The target is a TNase-like domain-containing protein from Robiginitomaculum sp.

Target sequence: MAEVLRVVDGDTVAVRALIWPGHRVEVKVRLAGVNTPELFRPSCDQERALAHTAADFVQAHIGAEVELENVRFGKYAGRVVANIRTASGESLGDLLLSAGLAHKQNDRSGWCALVN

Starting nanobody, numbered sequentially along the chain: QVQLVESGGGLAKPGGSLRLSCVATGTVYFINIMGWYRQAPGKDRELVAEINDDGETYYADSVKGRFTISRDDAKNAVYLQMSDLKSEDTAVYYCNIHLWELRGGRWRLGQYWGQGTRVTVSS

Computed backbone of the complex, before any changes:
Amino acid sequence: MAEVLRVVDGDTVAVRALIWPGHRVEVKVRLAGVNTPELFRPSCDQERALAHTAADFVQAHIGAEVELENVRFGKYAGRVVANIRTASGESLGDLLLSAGLAHKQNDRSGWCALVN
Amino acid sequence: QVQLVESGGGLAKPGGSLRLSCVATGTVYFINIMGWYRQAPGKDRELVAEINDDGETYYADSVKGRFTISRDDAKNAVYLQMSDLKSEDTAVYYCNIHLWELRGGRWRLGQYWGQGTRVTVSS
Repeated sequence: MAEVLRVVDGDTVAVRALIWPGHRVEVKVRLAGVNTPELFRPSCDQERALAHTAADFVQAHIGAEVELENVRFGKYAGRVVANIRTASGESLGDLLLSAGLAHKQNDRSGWCALVN
Repeated sequence: QVQLVESGGGLAKPGGSLRLSCVATGTVYFINIMGWYRQAPGKDRELVAEINDDGETYYADSVKGRFTISRDDAKNAVYLQMSDLKSEDTAVYYCNIHLWELRGGRWRLGQYWGQGTRVTVSS
């Protein structure tokens, strides 16, 4: 169980979690298994706009506390990769996929090519 | 209400330096992306540099090695140190900041632009 501190963007959330016995640590959680439109270095204006929509969607649905599942350490210090489950039991990744605001990680589709 | 205040533009000679500043004022919760764009007369606006909340930076190829972006979250500020200025750097420079704001009782990720500051590099 982790306390949500802030939404960073559609696939990244800052939480305070019990990583060590007796210690809560602030970490950023990258949502496993999906990719959302990029806010940082987007390929086009539409991707940046969709990134705002994805961030707003996460903010509206994530709630104050979440469960982290299948946690692994990421490339950068202070980051982990995990599945996120809301307090109502919903997978945040699945919510984003169903809303059209994420692609599965192995899907190489972009956010720009089909819309012009 | 959030407002961006830009400063630091002006006239420079080729090879000179300028430092642009942009400060976000108002009710700011969390600033995600801060960056600088520029628009020369008759051209489209282009991204010059941006910096995220982890301190990762991106630079357009035309300015790599000459410009440095930085941020000061205590002041809600972003800076662009411009060195080795060239005539092709002449443009109006715009600050762009993405931040969380409370709008209509809901948190929204908003996007704000500065008014623009002119940089002129002439021989």

All structures and binding effects described here are computed predictions, not measurements.

## Mutant 1: F30Y and Y58D

F30Y in CDR1 and Y58D in CDR2 leave computed binding about the same, so neither is kept. Either ring at position 30 lies against target R6. The short aspartate at 58 still meets target R41 but gives up the tyrosine's contact with F40, and binder H98 loses its hydrogen bond to target R48, at no evident net cost.

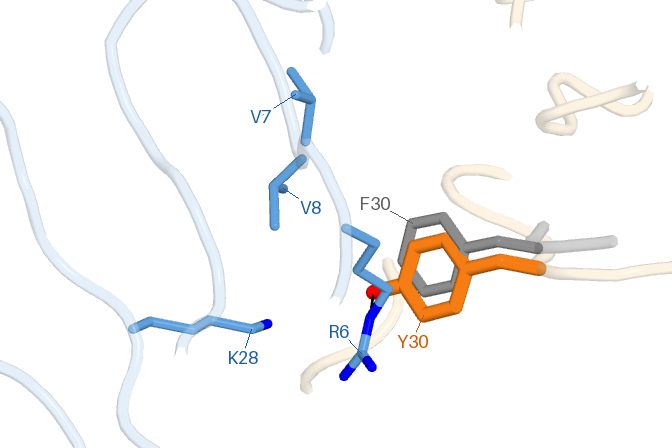
F30Y beside target R6, V8 and K28, with the old side chain gray, the new one orange and target residues blue. The close-ups each come from a single predicted structure, whose polar contacts are dashed; a bond that most other predictions lack is treated as absent in the text.

## Mutant 2: D53E and D54N

With D53E and D54N in CDR2, predicted binding holds steady, and the starting design stays. The longer E53 keeps the salt bridge to target K28 and also reaches V8. Neutral N54 trades salt bridges with target K28 and R79 for a hydrogen bond to K28, so a gain and a loss may be cancelling.

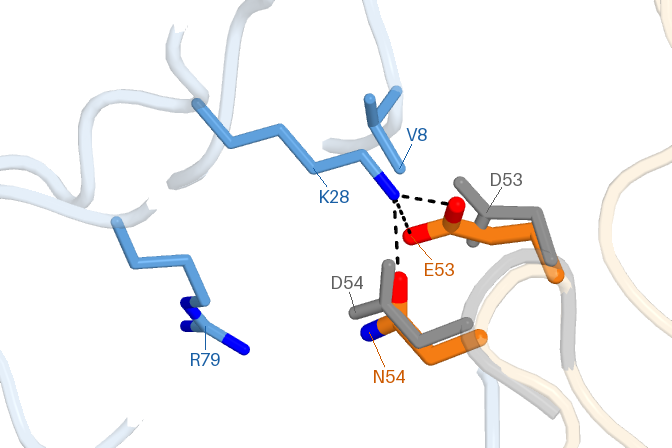
D53E and D54N with target V8, K28 and R79.

## Mutant 3: I33K and D54H

Combining I33K in CDR1 with D54H in CDR2 sends computed binding sharply down. The mutant cannot be placed reliably on the target, so only the old contacts offer clues. Lysine would bring a charge to where isoleucine meets the target's hydrophobic L39 and F40, while histidine removes the carboxylate paired with target K28 and R79. Either could be responsible.

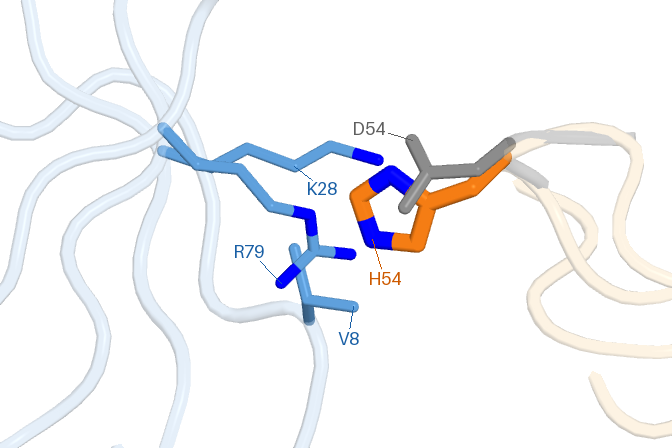
D54H laid onto the earlier design's pose, near target V8, K28 and R79.

## Mutant 4: N32K

The CDR1 mutant N32K is predicted to bind worse. Asparagine hydrogen-bonds to the backbone of target V8 and touches L39; lysine loses that bond, lies along both residues and forms a salt bridge with target D9. Perhaps the new ion pair does not repay the cost of holding a charge beside hydrophobic side chains.

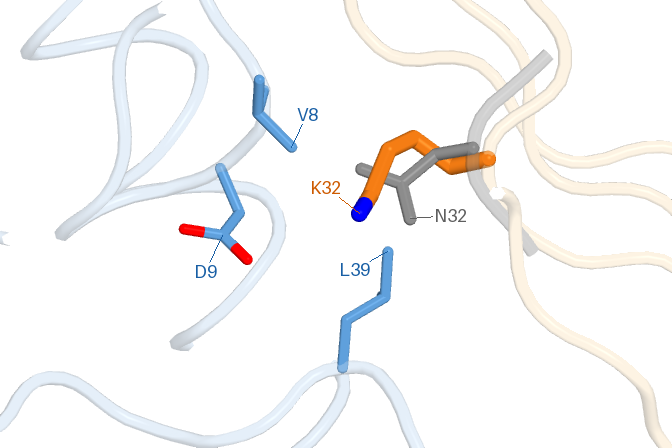
N32K among target V8, D9 and L39.

## Mutant 5: I33L and L109I

The modelled interface deteriorates with I33L in CDR1 and L109I in CDR3. Position 33 keeps its partners, target L39 and F40. The β-branched I109 exchanges target L39 for A55 and loses its backbone hydrogen bond to target H52. Binder F30 gains target V8, but binder H98 no longer packs against H52. The disturbance around that histidine is a plausible cause, though the mutations are not tested separately.

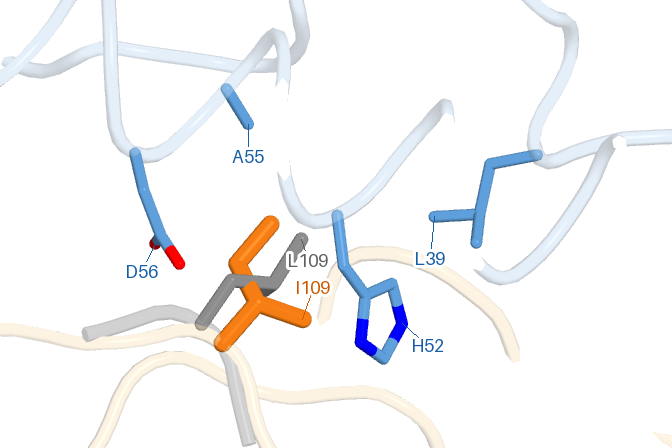
L109I with target L39, H52, A55 and D56.

## Mutant 6: I33V

Computed binding goes up with I33V in CDR1, making this the best design so far. Valine is one carbon smaller yet still covers target L39 and F40. Elsewhere, binder F30 reaches target V8, binder W100 gains a hydrogen bond to the V8 backbone, and binder L109 meets target A55. The smaller side chain may let the loops settle more snugly, outweighing the polar links to target R48 that binder E50 and H98 lose here.

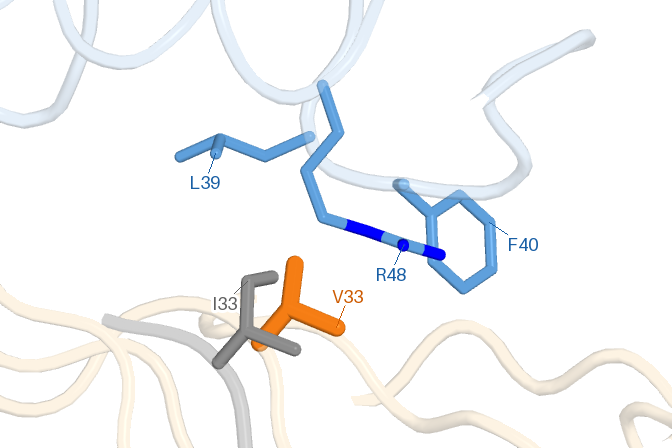
I33V beside target L39, F40 and R48.

## Mutant 7: Q111E

Adding Q111E in CDR3 to the I33V design makes no real difference to predicted binding, and it is not carried forward. Glutamine only grazes target R48 and H52, whereas glutamate forms a salt bridge with R48. At the rim of an interface, such a pair may earn little more than it costs in lost hydration.

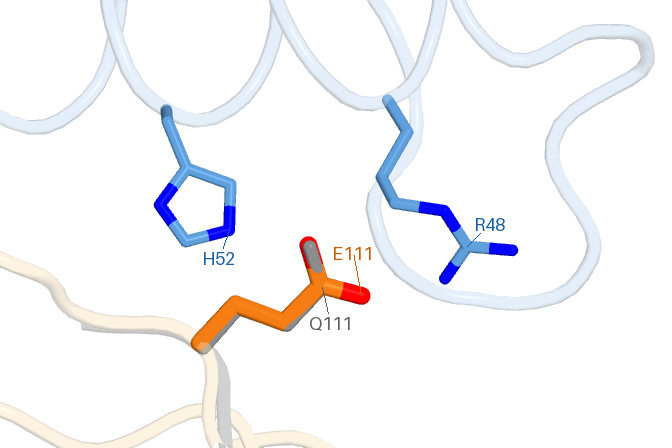
Q111E near target R48 and H52.

## Mutant 8: L109I and Q111W

Together, the CDR3 mutations L109I and Q111W lower computed binding. Tryptophan lies against target R48 and H52, which glutamine hardly reached. I109 retains the leucine's packing partners but again loses the backbone hydrogen bond to target H52. That shared loss casts suspicion on isoleucine, whose branch close to the main chain may alter the loop's fit.

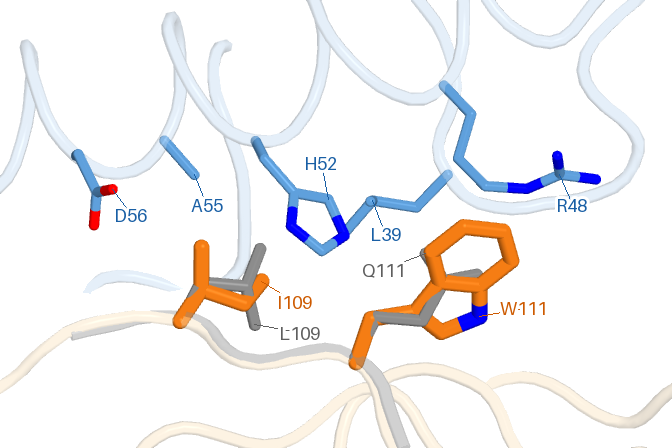
L109I and Q111W with target L39, R48, H52, A55 and D56.

## Mutant 9: E50N and T57R

A mutant carrying E50N and T57R in CDR2 is predicted to bind worse. Position 57 scarcely meets the target either way. The shorter, neutral N50 hydrogen-bonds to the backbone of target F40 instead of R41. Binder Q111 and W113 pick up target R48, while binder L109 loses target L39, suggesting that the change at 50 shifts the fit beyond its own neighborhood.

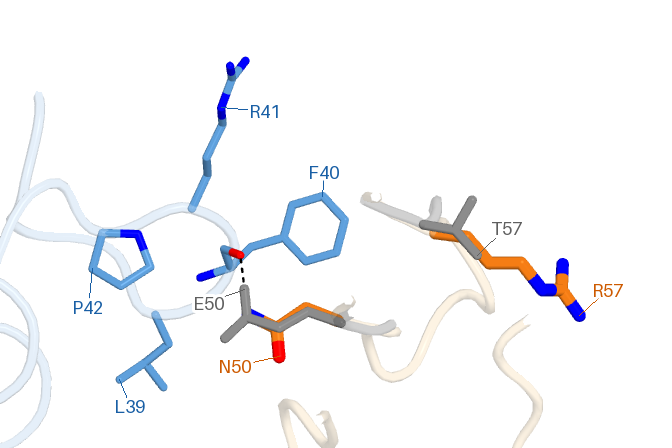
E50N and T57R along target L39, F40, R41 and P42.

## Mutant 10: Y58D and W107P

With Y58D in CDR2 and W107P in CDR3, the modelled interface improves, and both join I33V in the best design so far. D58 keeps the tyrosine's contacts with target F40 and R41. Proline rests against target Q59, which tryptophan only brushed in the I33V design, although binder L109 loses target A55. Proline may also stiffen the loop usefully, but neither mutation is tested alone.

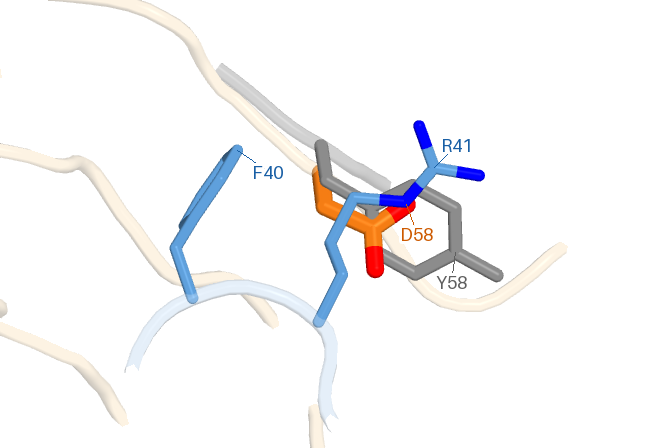
Y58D beside target F40 and R41.

## Mutant 11: N32D and G110Q

Computed binding goes down when N32D in CDR1 is paired with G110Q in CDR3. Aspartate still touches target L39 but, lacking the amide's hydrogen donor, loses the bond to the backbone of target V8. Position 110 stays at the fringe of target H52. A negative charge near target D9 may be unwelcome, or CDR3 may need the glycine's flexibility.

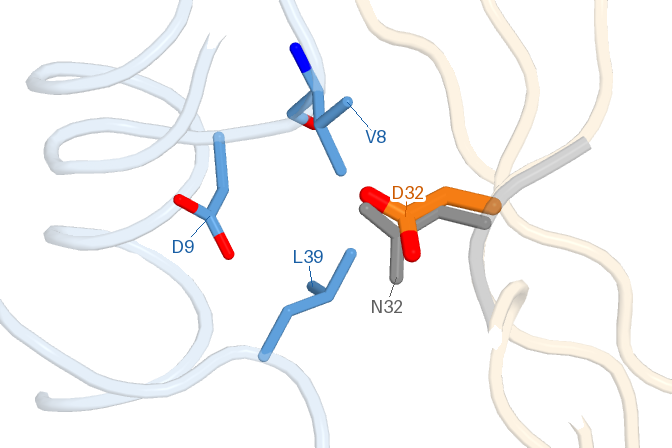
N32D with target V8, D9 and L39.

## Mutant 12: F30D and E50I

F30D in CDR1 and E50I in CDR2 make the modelled interface deteriorate. D30 gains a salt bridge with target R6 but loses V8, and isoleucine cannot make the glutamate's hydrogen bond to the backbone of target R41. Binder Y37 and D58 also let go of target R48 and F40, respectively. The new ion pairs, including binder E56 with target R41, apparently fail to compensate.

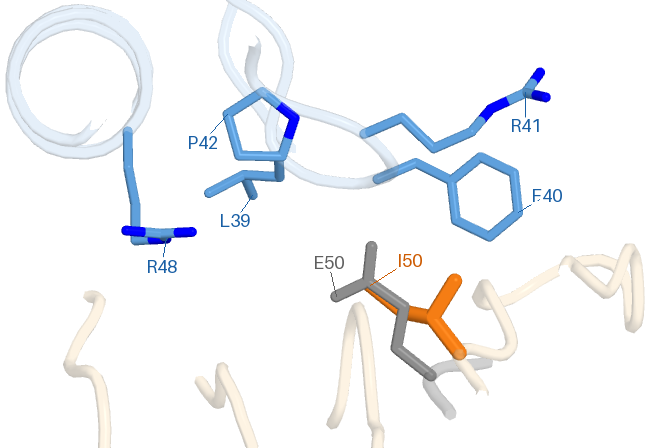
E50I near target F40, R41 and R48.

## Mutant 13: N32P and L99G

The mutant with N32P in CDR1 and L99G in CDR3 is predicted to bind better and becomes the best design so far. Proline gives up the hydrogen bond to target V8 and sets its ring against V8 and L39, while binder Y29 loses its hold on target L5 and R6. An uncharged, rigid ring plausibly suits this hydrophobic spot. Position 99 has no consistent target contact before or after, but glycine could contribute through loop shape.

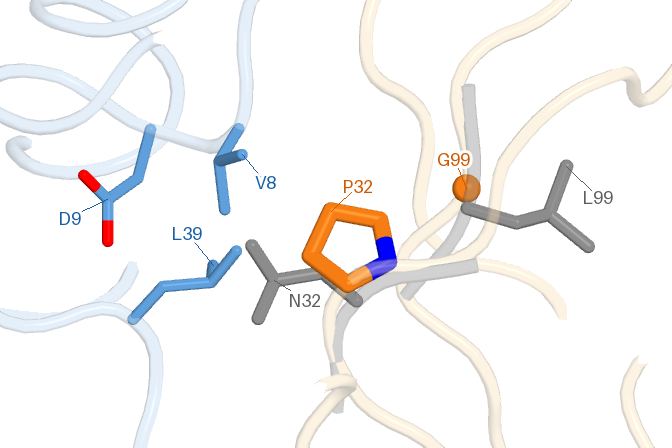
N32P and L99G, shown with target V8, D9 and L39.

## Mutant 14: W100M

W100M in CDR3 brings computed binding down steeply. Tryptophan hydrogen-bonds to the backbone of target V7 and V8 while fitting against V7, A55 and Q59. Methionine keeps only Q59, and binder P32 loses target V8 as well. A flexible hydrophobic chain seems a poor substitute for a broad ring carrying a hydrogen donor.

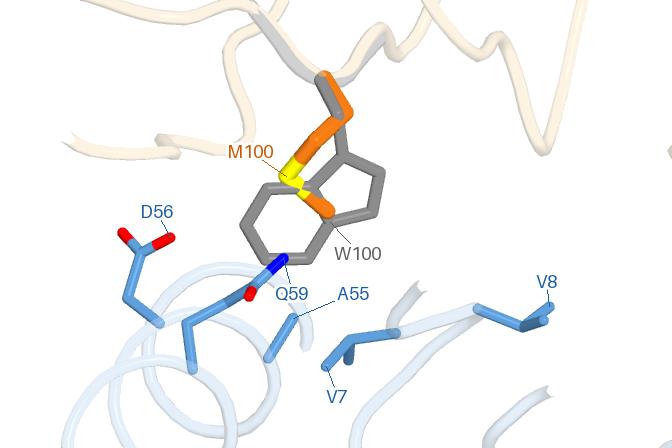
W100M among target V7, V8, A55 and Q59.

## Mutant 15: D58G and L109K

The modelled interface deteriorates greatly with D58G in CDR2 and L109K in CDR3. Glycine all but abandons target F40 and R41, although binder E50 gains packing against R41. Lysine reaches target A55 but loses L39 and the backbone hydrogen bonds to H52 and D56. Binder P32 and W100 both lose their links to target V8, so the damage appears to spread across the site.

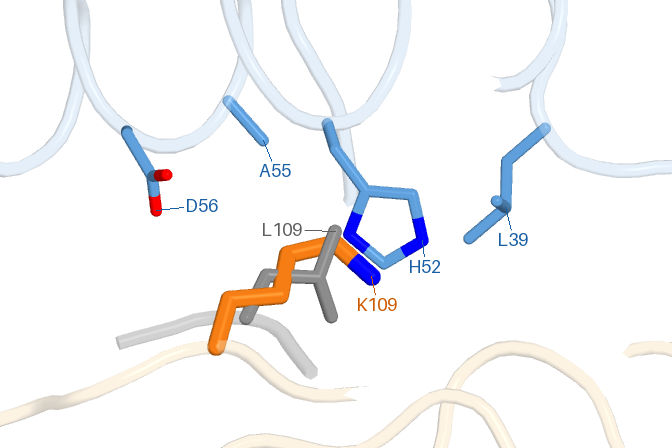
L109K beside target L39, H52, A55 and D56.

## Mutant 16: E56L

Predicted binding is essentially unchanged by E56L in CDR2, so glutamate stays. Both side chains lean on target F40. The glutamate's methylene groups probably supply as much packing as this position can use.

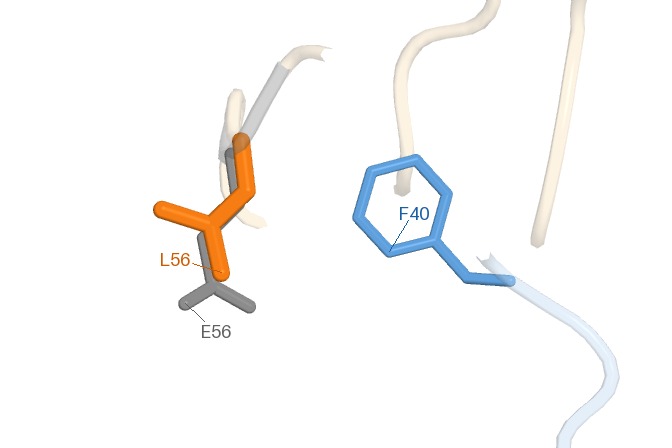
E56L next to target F40.

## Mutant 17: R108Q and L109Q

With R108Q and L109Q in CDR3, the nanobody is predicted to bind worse. In this background, either residue at 108 makes only glancing contact with target D56. Q109 still touches target H52 and keeps the backbone bond to D56, but loses both L39 and the backbone bond to H52. Replacing the hydrophobic leucine with a polar amide is therefore the likelier cause.

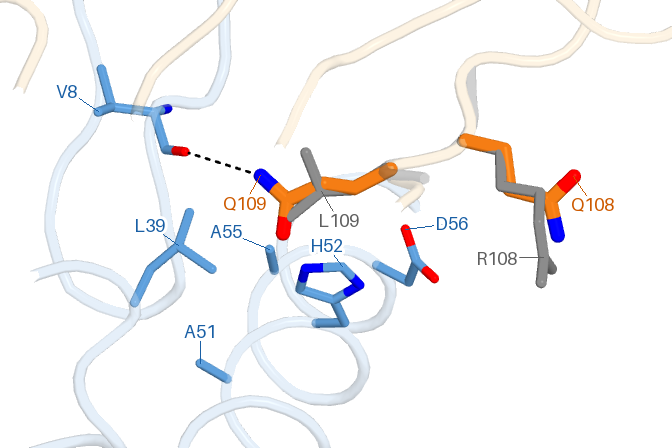
R108Q and L109Q with target L39, H52, A55 and D56.

## Mutant 18: V33P and H98Y

Computed binding falls a long way with V33P in CDR1 and H98Y in CDR3. No dependable bound arrangement emerges, leaving no new contacts to interpret. Histidine had fitted among target L39, R48 and H52, hydrogen-bonding to the latter two, and tyrosine may be too large there. Alternatively, a proline directly after binder P32 may distort the loop that covers target L39 and F40.

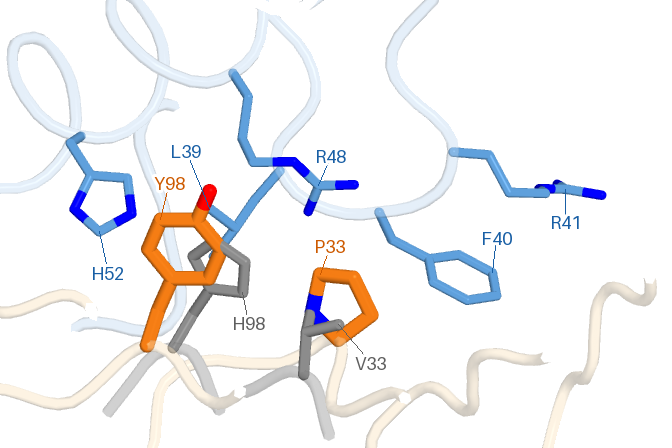
V33P and H98Y laid onto the earlier design's pose, near target L39, F40, R48 and H52.

## Mutant 19: W100Q

The CDR3 mutation W100Q lowers computed binding. Glutamine preserves the hydrogen bond to the backbone of target V7, but not the bond to V8 or the packing against V7, A55 and Q59. Binder P32 again loses target V8. The surviving bond may explain why the drop is smaller than with methionine.

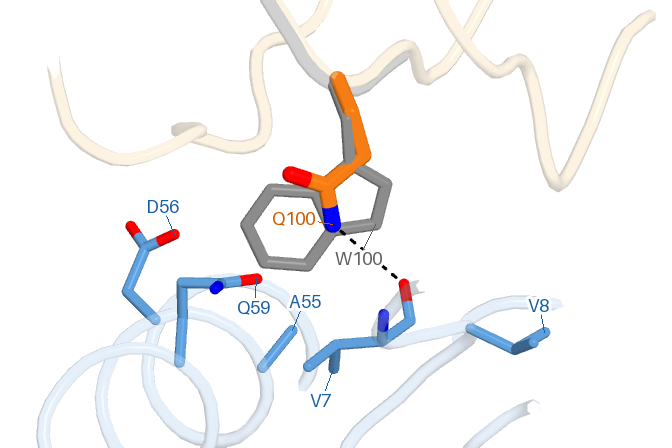
W100Q among target V7, V8, A55 and Q59.

## The final design

The best design overall is mutant 13, carrying N32P, I33V, Y58D, L99G and W107P. It is predicted to bind far better than the starting nanobody, and its interface is modelled with confidence.

Final sequence: QVQLVESGGGLAKPGGSLRLSCVATGTVYFIPVMGWYRQAPGKDRELVAEINDDGETDYADSVKGRFTISRDDAKNAVYLQMSDLKSEDTAVYYCNIHGWELRGGRPRLGQYWGQGTRVTVSS

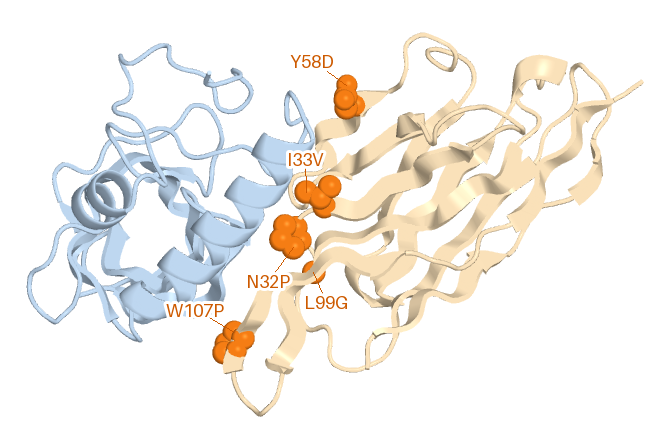
The whole final complex, with the target pale blue, the binder pale orange and side chains that differ from the start as orange spheres.

## What this target wants from a binder

The predictions favor compact, nonpolar side chains against target V8, L39 and F40: proline at binder position 32 and valine at 33, with an aromatic ring at 30 beside target R6. In CDR3 they favor tryptophan at 100, which combines broad packing with hydrogen bonds to the target backbone. Leucine appears best at 109, touching target L39 while its backbone bonds to H52 and D56 on the target helix. Binder H98 sits alongside, and G99 and P107 are favored in the pairs tested.

Around this core, the preferred model keeps acidic residues facing the target's basic ones, with binder D53 and D54 at K28, D54 also at R79, and binder E50 at R48 and the R41 backbone. Binder positions 56 and 111 tolerate some change, and 58 accepts tyrosine or aspartate.

The predictions argue against replacing binder W100 or placing a charge at 32. Less certainly, because the mutations come in pairs, they disfavor lysine or proline at 33, tyrosine at 98, glycine at 58, and substitutions for E50 or L109. No mutant that adds a salt bridge improves computed binding, so close fit and well-placed backbone hydrogen bonds look like the better priorities.